Biochemist: The target is a deazaflavin-dependent oxidoreductase of the nitroreductase family, from Streptosporangiales: MTSADLPPRLARMSRVPARLLSWGVPMGPLRLLRTTGRRSGLLRTAPVALLKFDGREWLVSPFGDTHWVHNVRADGRAEVGRGRRFRRVRLTEVTGGREQAVLRAYRRKFGIVPFVRDTFDARPDAPRPVFLIDPPS

The starting design, our first baseline, is a 90-residue minibinder: MTEEERKLAEHLVAFAGLVTEFFAILGVPPEEGERRLKKLMRKYERYKREVRESGVPLPEDLKFMMKFFEFTMEYLARLYAAERRRRARQ

A model of the two together, with the target as the first chain:
Amino acid sequence: MTSADLPPRLARMSRVPARLLSWGVPMGPLRLLRTTGRRSGLLRTAPVALLKFDGREWLVSPFGDTHWVHNVRADGRAEVGRGRRFRRVRLTEVTGGREQAVLRAYRRKFGIVPFVRDTFDARPDAPRPVFLIDPPS
Amino acid sequence: MTEEERKLAEHLVAFAGLVTEFFAILGVPPEEGERRLKKLMRKYERYKREVRESGVPLPEDLKFMMKFFEFTMEYLARLYAAERRRRARQ
């Protein structure tokens, strides 16, 4: 339940980037993430920000256990892309020291966006799942 | 596709380009970033004029996103100005 997990303003804002990305229009680090619903089996699509850090690629959910996080935990296979250009990936959740380093990098890079900064600063200890992006298998 | 729909698509693509330029600014040193941000803000003002002169109504979601983008660019400009003042005192 992706849009139901966000304040209405944030849910409304996500529709424009998602539409542009579905048309194949580049929007900086933003991508669409396609996952399979853990209970429904339905393909779900959500906008995410791709973080390049420490020679690897990462996804973070700054808003916690959203629908795509639940889907990825059930099945780490996913697709990342825009328009018709998607690549298959495997997402692996990372915890501990590496997780913390990625969160700091994410906060540094994307914290200029007020929603990101305010979310991190208001609840510094809130869970923010971190996933490493690898090629499939 | 109607002429109005075509012009709206062009406005959306142009907006996405401005956002892409904004994210690119975050990856460069502050002095260059400030110069690029000032140019980007001028490009954005021209974009707004072009949209207004086109007479094409924008969806409410896009208008809201544009206001958020404006706020974010202004915030970054204030951060750059503060950094410039800090360095000038050293």

Where do they meet?

Structural biologist: Binder helix 1 lies against target W23 and the loop from P26 to P29. Helix 3 meets the target's helical stretch from R9 to P17, and both helices reach the target segment from F110 to R117. The site is largely hydrophobic, with several arginines. All structures and outcomes here are computed predictions, not laboratory measurements.

Biochemist: The first step combines F23E and F64D. Binder F23, in helix 1, rests on target G28, P29 and F110, and F64, in helix 3, on target R9 and M13. Would you keep the variant or drop it?

Structural biologist: Drop it; predicted binding suffers. No reliable pose emerges. Carboxylates are probably costly to bury where aromatic rings cover nonpolar surface, though either mutation could be responsible.

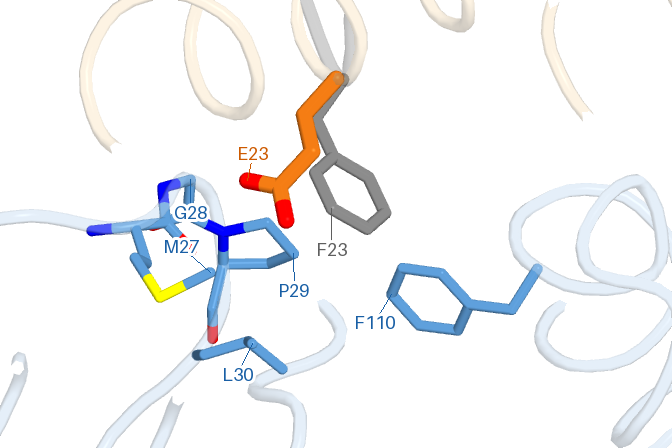
F23E laid onto the earlier pose, with the old side chain gray, the new one orange, and target residues including G28, P29 and F110 blue. The close-ups each come from a single predicted structure, whose polar contacts are dashed; the text follows the consensus of the predictions, so the two can differ.

Biochemist: F22Y adds a hydroxyl to a helix 1 ring that contacts target I112. Will the target be bound less tightly?

Structural biologist: Yes, less tightly, by prediction. The binder cannot be placed with confidence. The hydroxyl may add unwelcome length and polarity beside the isoleucine.

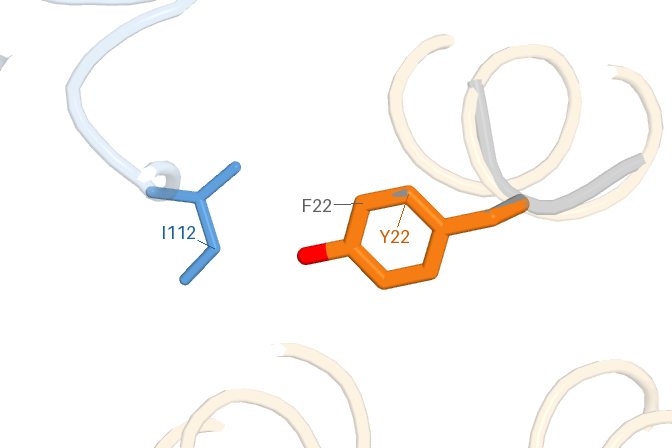
F22Y laid onto the earlier pose, beside target I112.

Biochemist: L62M and T72Y come together in helix 3. L62 grazes target V16, and T72 sits against target I112 and P114. Is this a stronger binder than the baseline, or a weaker one?

Structural biologist: A weaker one is predicted, with no dependable pose. Tyrosine may be too large for the threonine's space, but its effect isn't separated from the methionine's.

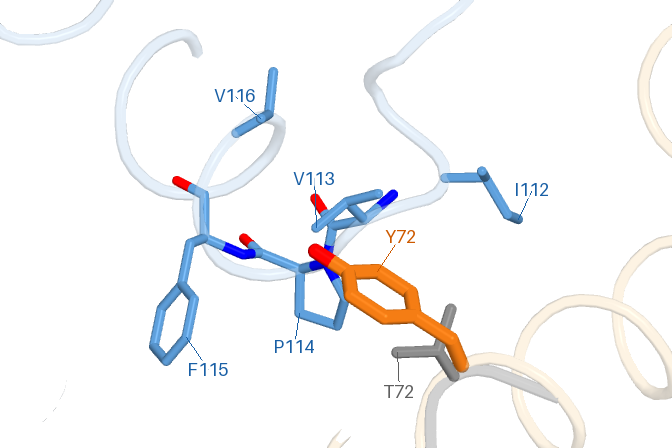
T72Y laid onto the earlier pose, with target I112 through V116.

Biochemist: A82E changes a helix 3 alanine with no consistent target contact. Keep it or drop it?

Structural biologist: Drop it; computed binding suffers, and the pose becomes uncertain. The contacts don't explain why.

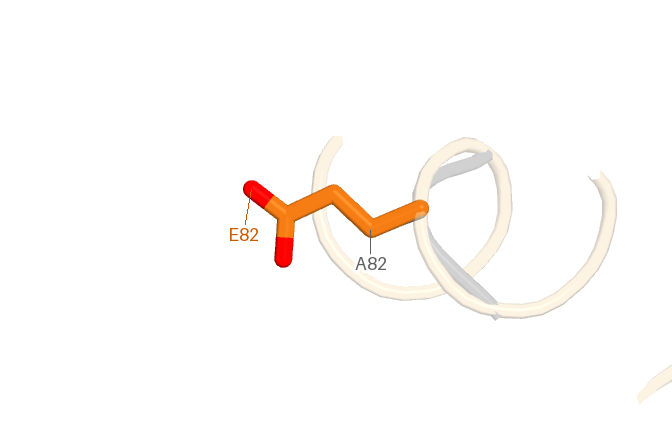
A82E laid onto the earlier pose, with no target residue near enough to draw.

Biochemist: Now T20L with F71M. In helix 1, T20 hydrogen-bonds to the backbone of target P26 and G28; in helix 3, F71 leans on target P114. Is the target held less tightly?

Structural biologist: Yes, the prediction is a looser hold, without a trustworthy pose. Leucine has no hydroxyl to offer that loop's backbone, a plausible cause, although F71M may contribute.

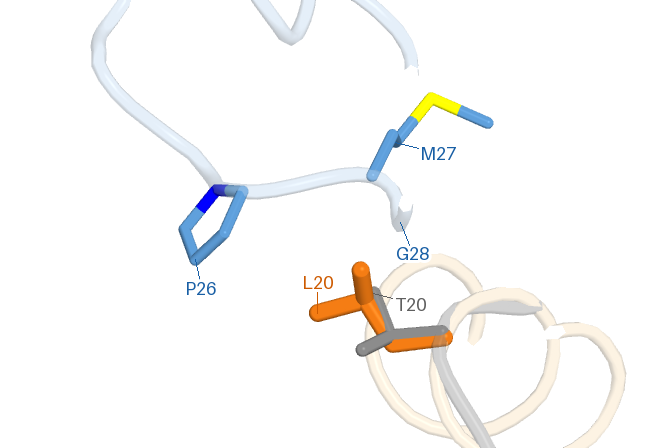
T20L laid onto the earlier pose, with target P26, M27 and G28.

Biochemist: F71E alone replaces that ring on target P114 with a carboxylate. Stronger or weaker?

Structural biologist: Far stronger, as modelled, and it becomes the baseline. E71 has no stable target contact. Elsewhere, binder D61 gains a salt bridge to target R12 and packing against R15, and binder M65 reaches target M13, while T20 loses its bond to target P26. Removing the ring may let helix 3 settle more favorably.

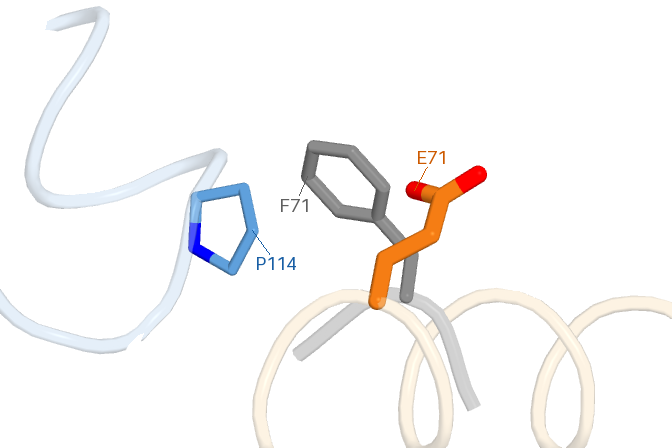
F71E beside target P114.

Biochemist: On that baseline, T72I changes the threonine lying against target I112 and P114. Would you keep it?

Structural biologist: No; predicted binding suffers. I72 touches target P114 but no longer I112. As with tyrosine, a larger residue seems to fit poorly here.

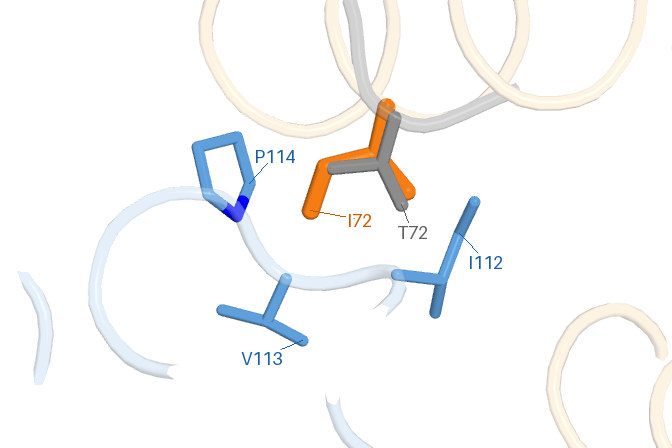
T72I with target I112, V113 and P114.

Biochemist: Next are F68Q and L79R, both in helix 3. F68 covers target M13, V113, P114 and F115, while L79 now only brushes target I112. Will binding be less tight?

Structural biologist: No, it is predicted to be much tighter, and both mutations carry forward. Q68 still contacts target M13 and F115 and adds a hydrogen bond to the F115 backbone; R79 only skims target I112. Binder L12 gains target L20, T72 shifts from target P114 to V113, and D61 loses its bridge to target R12. An amide that satisfies a backbone polar group could explain the gain, but this step isolates neither mutation.

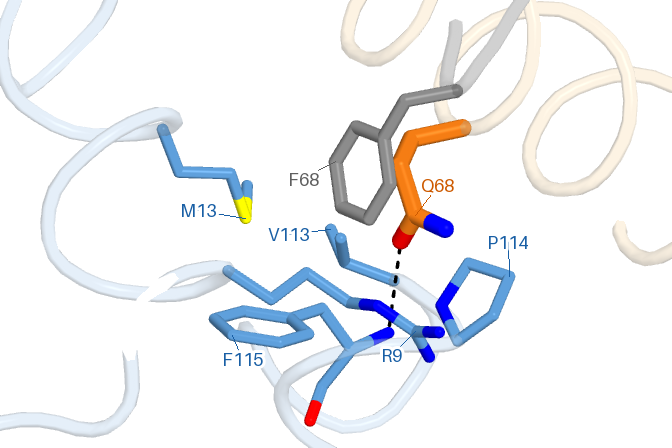
F68Q with target R9, M13, V113, P114 and F115.

Biochemist: What about D61L with E71R? D61, in helix 3, forms a salt bridge with target R15, and E71 hardly reaches target P114. A stronger binder or a weaker one?

Structural biologist: A weaker one, by prediction. L61 lies against target R12, M13 and V16, R71 presses on target P114, and T20 regains its bond to target P26. Those contacts evidently don't compensate; the lost charge pair or renewed bulk against the proline could be the cost.

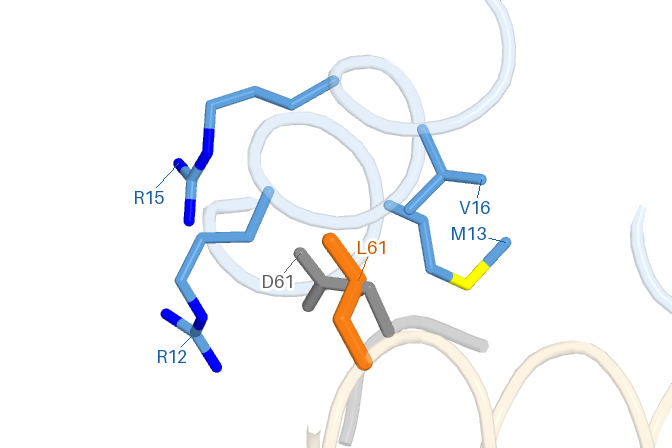
D61L with target R12, M13, R15 and V16.

Biochemist: This step pairs F15N with R79K. F15, in helix 1, rests on target M27, and R79 skims target I112. Keep or drop?

Structural biologist: Drop it; predicted binding suffers badly. Neither new residue holds a target contact. Binder L12 loses target L20 and A16 loses target M27, although binder M65 picks up that methionine. I suspect the small polar asparagine undoes a hydrophobic cluster, but the lysine could share the blame.

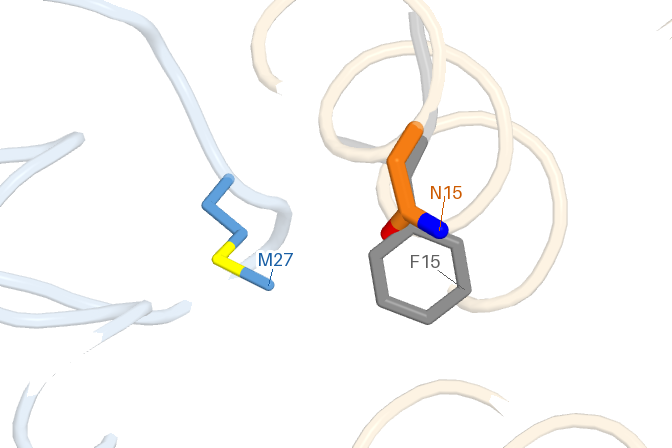
F15N beside target M27.

Biochemist: L62F enlarges the leucine that grazes target V16. Is the target bound less tightly?

Structural biologist: No, about equally tightly in the prediction, so the baseline stays. F62 also just grazes the valine, and binder L76 loses target I112. The ring seems to find little extra surface to cover.

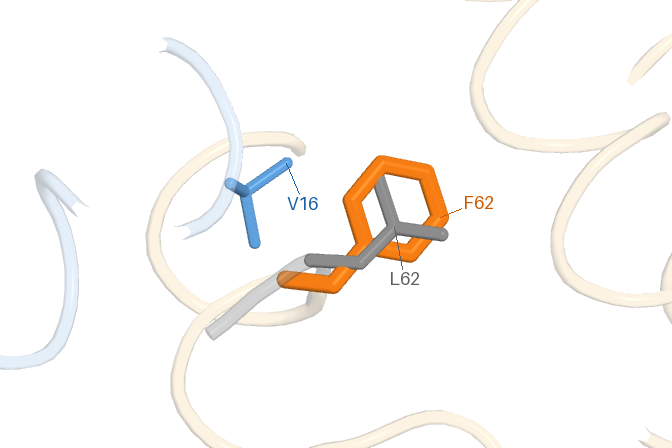
L62F beside target V16.

Biochemist: Then come F22L and E71G. F22 contacts target I112, and E71 is at the fringe of target P114. Which describes the variant, stronger or weaker?

Structural biologist: Stronger, as computed, and this is the new baseline. L22 has no persistent contact, and G71 remains marginal. However, T72 gains a hydrogen bond to the target I112 backbone, L26 reaches target K109, and D61 reaches target V16. Packing of T20 on target G28 and T72 on target V113 is lost. Smaller side chains may let their neighbors fit better, though I can't credit either mutation alone.

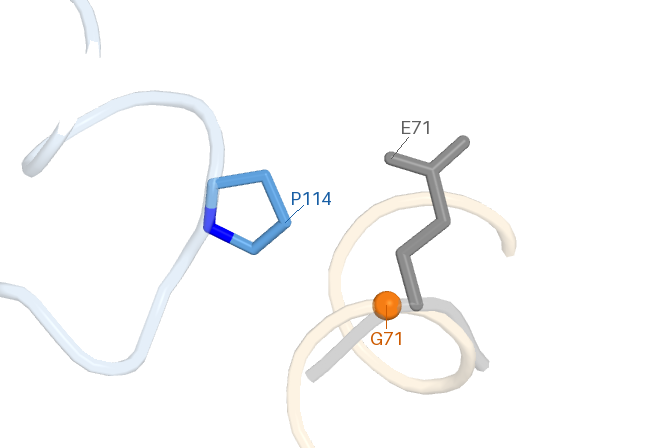
E71G beside target P114.

Biochemist: L62V shortens the leucine at the edge of target V16. Would you keep it or drop it?

Structural biologist: Either way; predicted binding doesn't shift, and the baseline retains leucine. Valine makes the same glancing contact, consistent with a peripheral position.

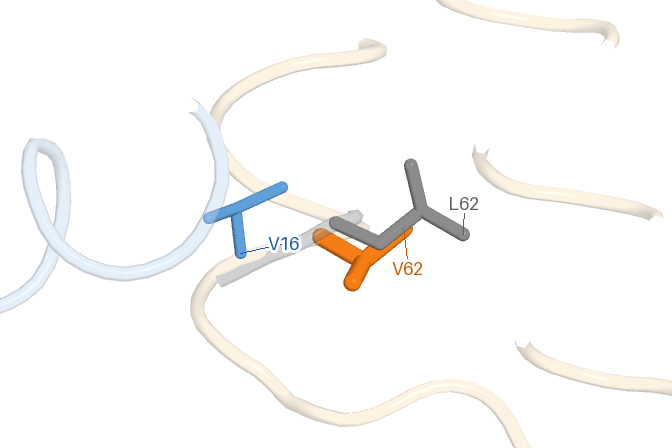
L62V beside target V16.

Biochemist: Consider A16P with E60N. In helix 1, A16 nestles against target L20 and M27; in helix 3, E60 scarcely meets target R12. Will the hold be looser?

Structural biologist: Yes, a far looser hold is expected, and no convincing pose appears. Proline lacks the backbone NH that a helix needs and may distort helix 1 at the interface. Losing a negative charge near the arginine might matter too.

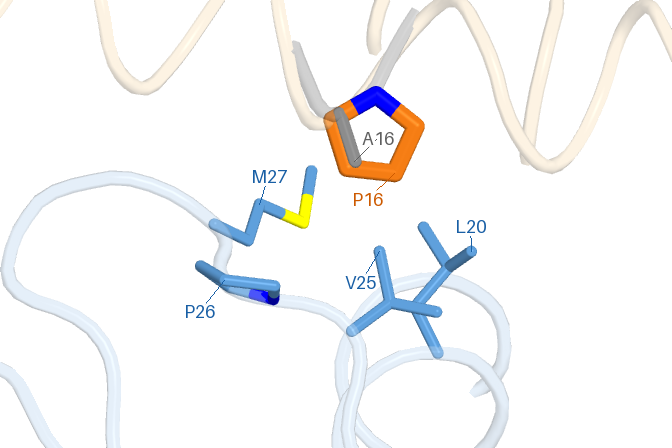
A16P laid onto the earlier pose, with target L20, V25, P26 and M27.

Biochemist: Now Q68M and G71L. Q68 contacts target F115 and hydrogen-bonds to its backbone, while G71 hardly meets target P114. Stronger or weaker than the baseline?

Structural biologist: Weaker, in the prediction. Both new side chains lie against target P114, and M68 still touches F115 but without the hydrogen bond. T72 also loses its backbone bond, and D61 trades target V16 for a salt bridge with R12. Hydrophobic bulk here seems a poor substitute for those hydrogen bonds.

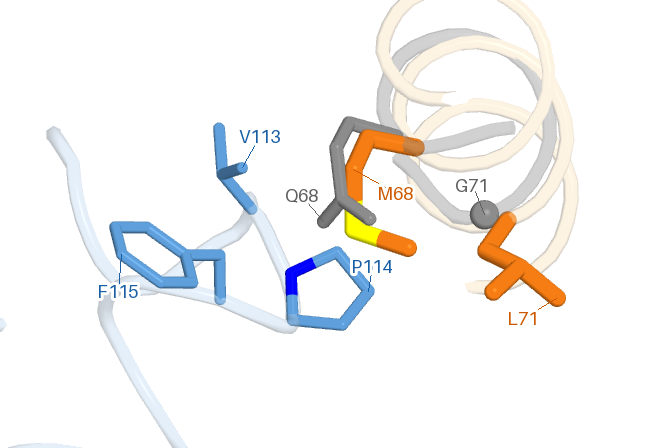
Q68M and G71L with target V113, P114 and F115.

Biochemist: F15Y comes with F64I. F15 sits on target M27, and F64 on target M13 and F115. Is the pair worth keeping?

Structural biologist: No; modelled binding suffers greatly. Y15 contacts target L20 instead, and I64 has no lasting contact. D61 loses target V16, and T72 its bond to target I112. Both phenylalanines probably suit their flexible, nonpolar methionine partners, though their contributions aren't separated.

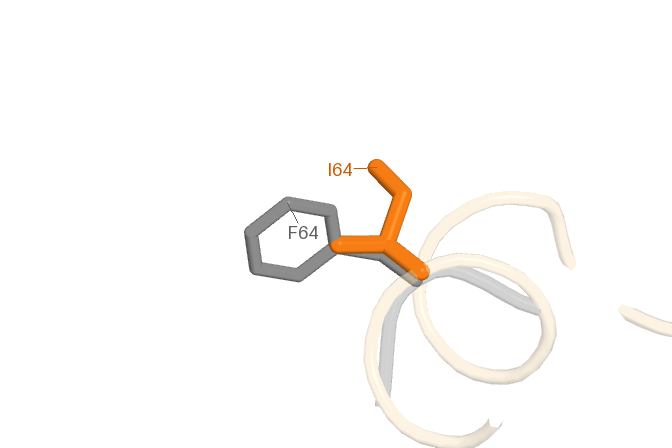
F64I with the old binder laid onto the new pose and no target residue near enough to draw.

Biochemist: A16L enlarges the alanine against target L20 and M27. Will the target be bound less tightly?

Structural biologist: Yes, much less tightly, as predicted. L16 retains only target L20. Binder A9, V13 and F15 lose target W23, V25 and M27, respectively. Leucine favors helices, so the likely problem is size: it props helix 1 away from the target.

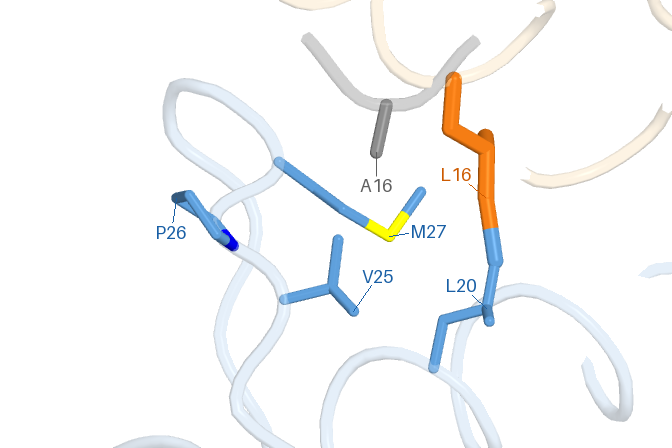
A16L with target L20, V25, P26 and M27.

Biochemist: Which design comes out best overall?

Structural biologist: The one carrying F22L, F68Q, F71G and L79R relative to the start. It has a confidently modelled interface and is predicted to bind far better than the starting design: MTEEERKLAEHLVAFAGLVTELFAILGVPPEEGERRLKKLMRKYERYKREVRESGVPLPEDLKFMMKQFEGTMEYLARRYAAERRRRARQ

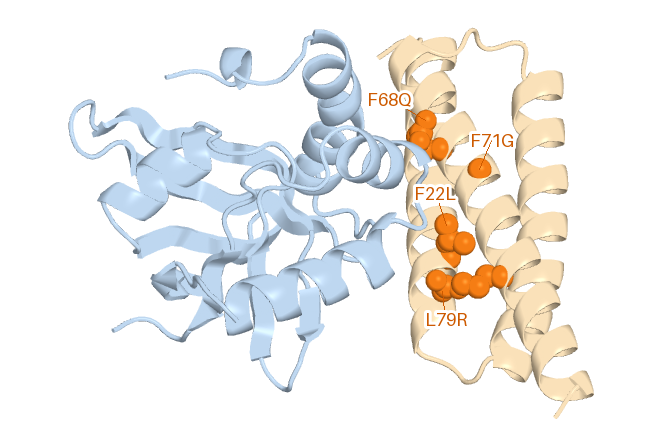
The final complex, with the target pale blue, the binder pale orange, and side chains that differ from the start as orange spheres.

Biochemist: So what does this target want from a binder?

Structural biologist: Along helix 1, the predictions favor a close hydrophobic fit. Binder A9, L12 and V13 cover the patch formed by target L20, W23 and V25. Binder F15, a small A16 and V19 gather around target M27, while F23 covers target P29 and F110. Binder T20 supplies a hydroxyl to the target G28 backbone.

Along helix 3, they favor nonpolar packing with well-placed polar groups. F64 covers target M13 and F115, and M65 meets target V16, P17 and M27. Y75 and L76 join binder L26 around target I112. An acidic D61 pairs with target R15, while Q68 and T72 hydrogen-bond to the backbone of target F115 and I112. Several of these preferences rest on paired mutations or on contacts alone.

Position 62 tolerates leucine, valine or phenylalanine. The predictions disfavor leucine or proline at 16, tyrosine at 22, larger residues at 72, side chains at 71 that press on target P114, and acids in place of the rings at 23 and 64.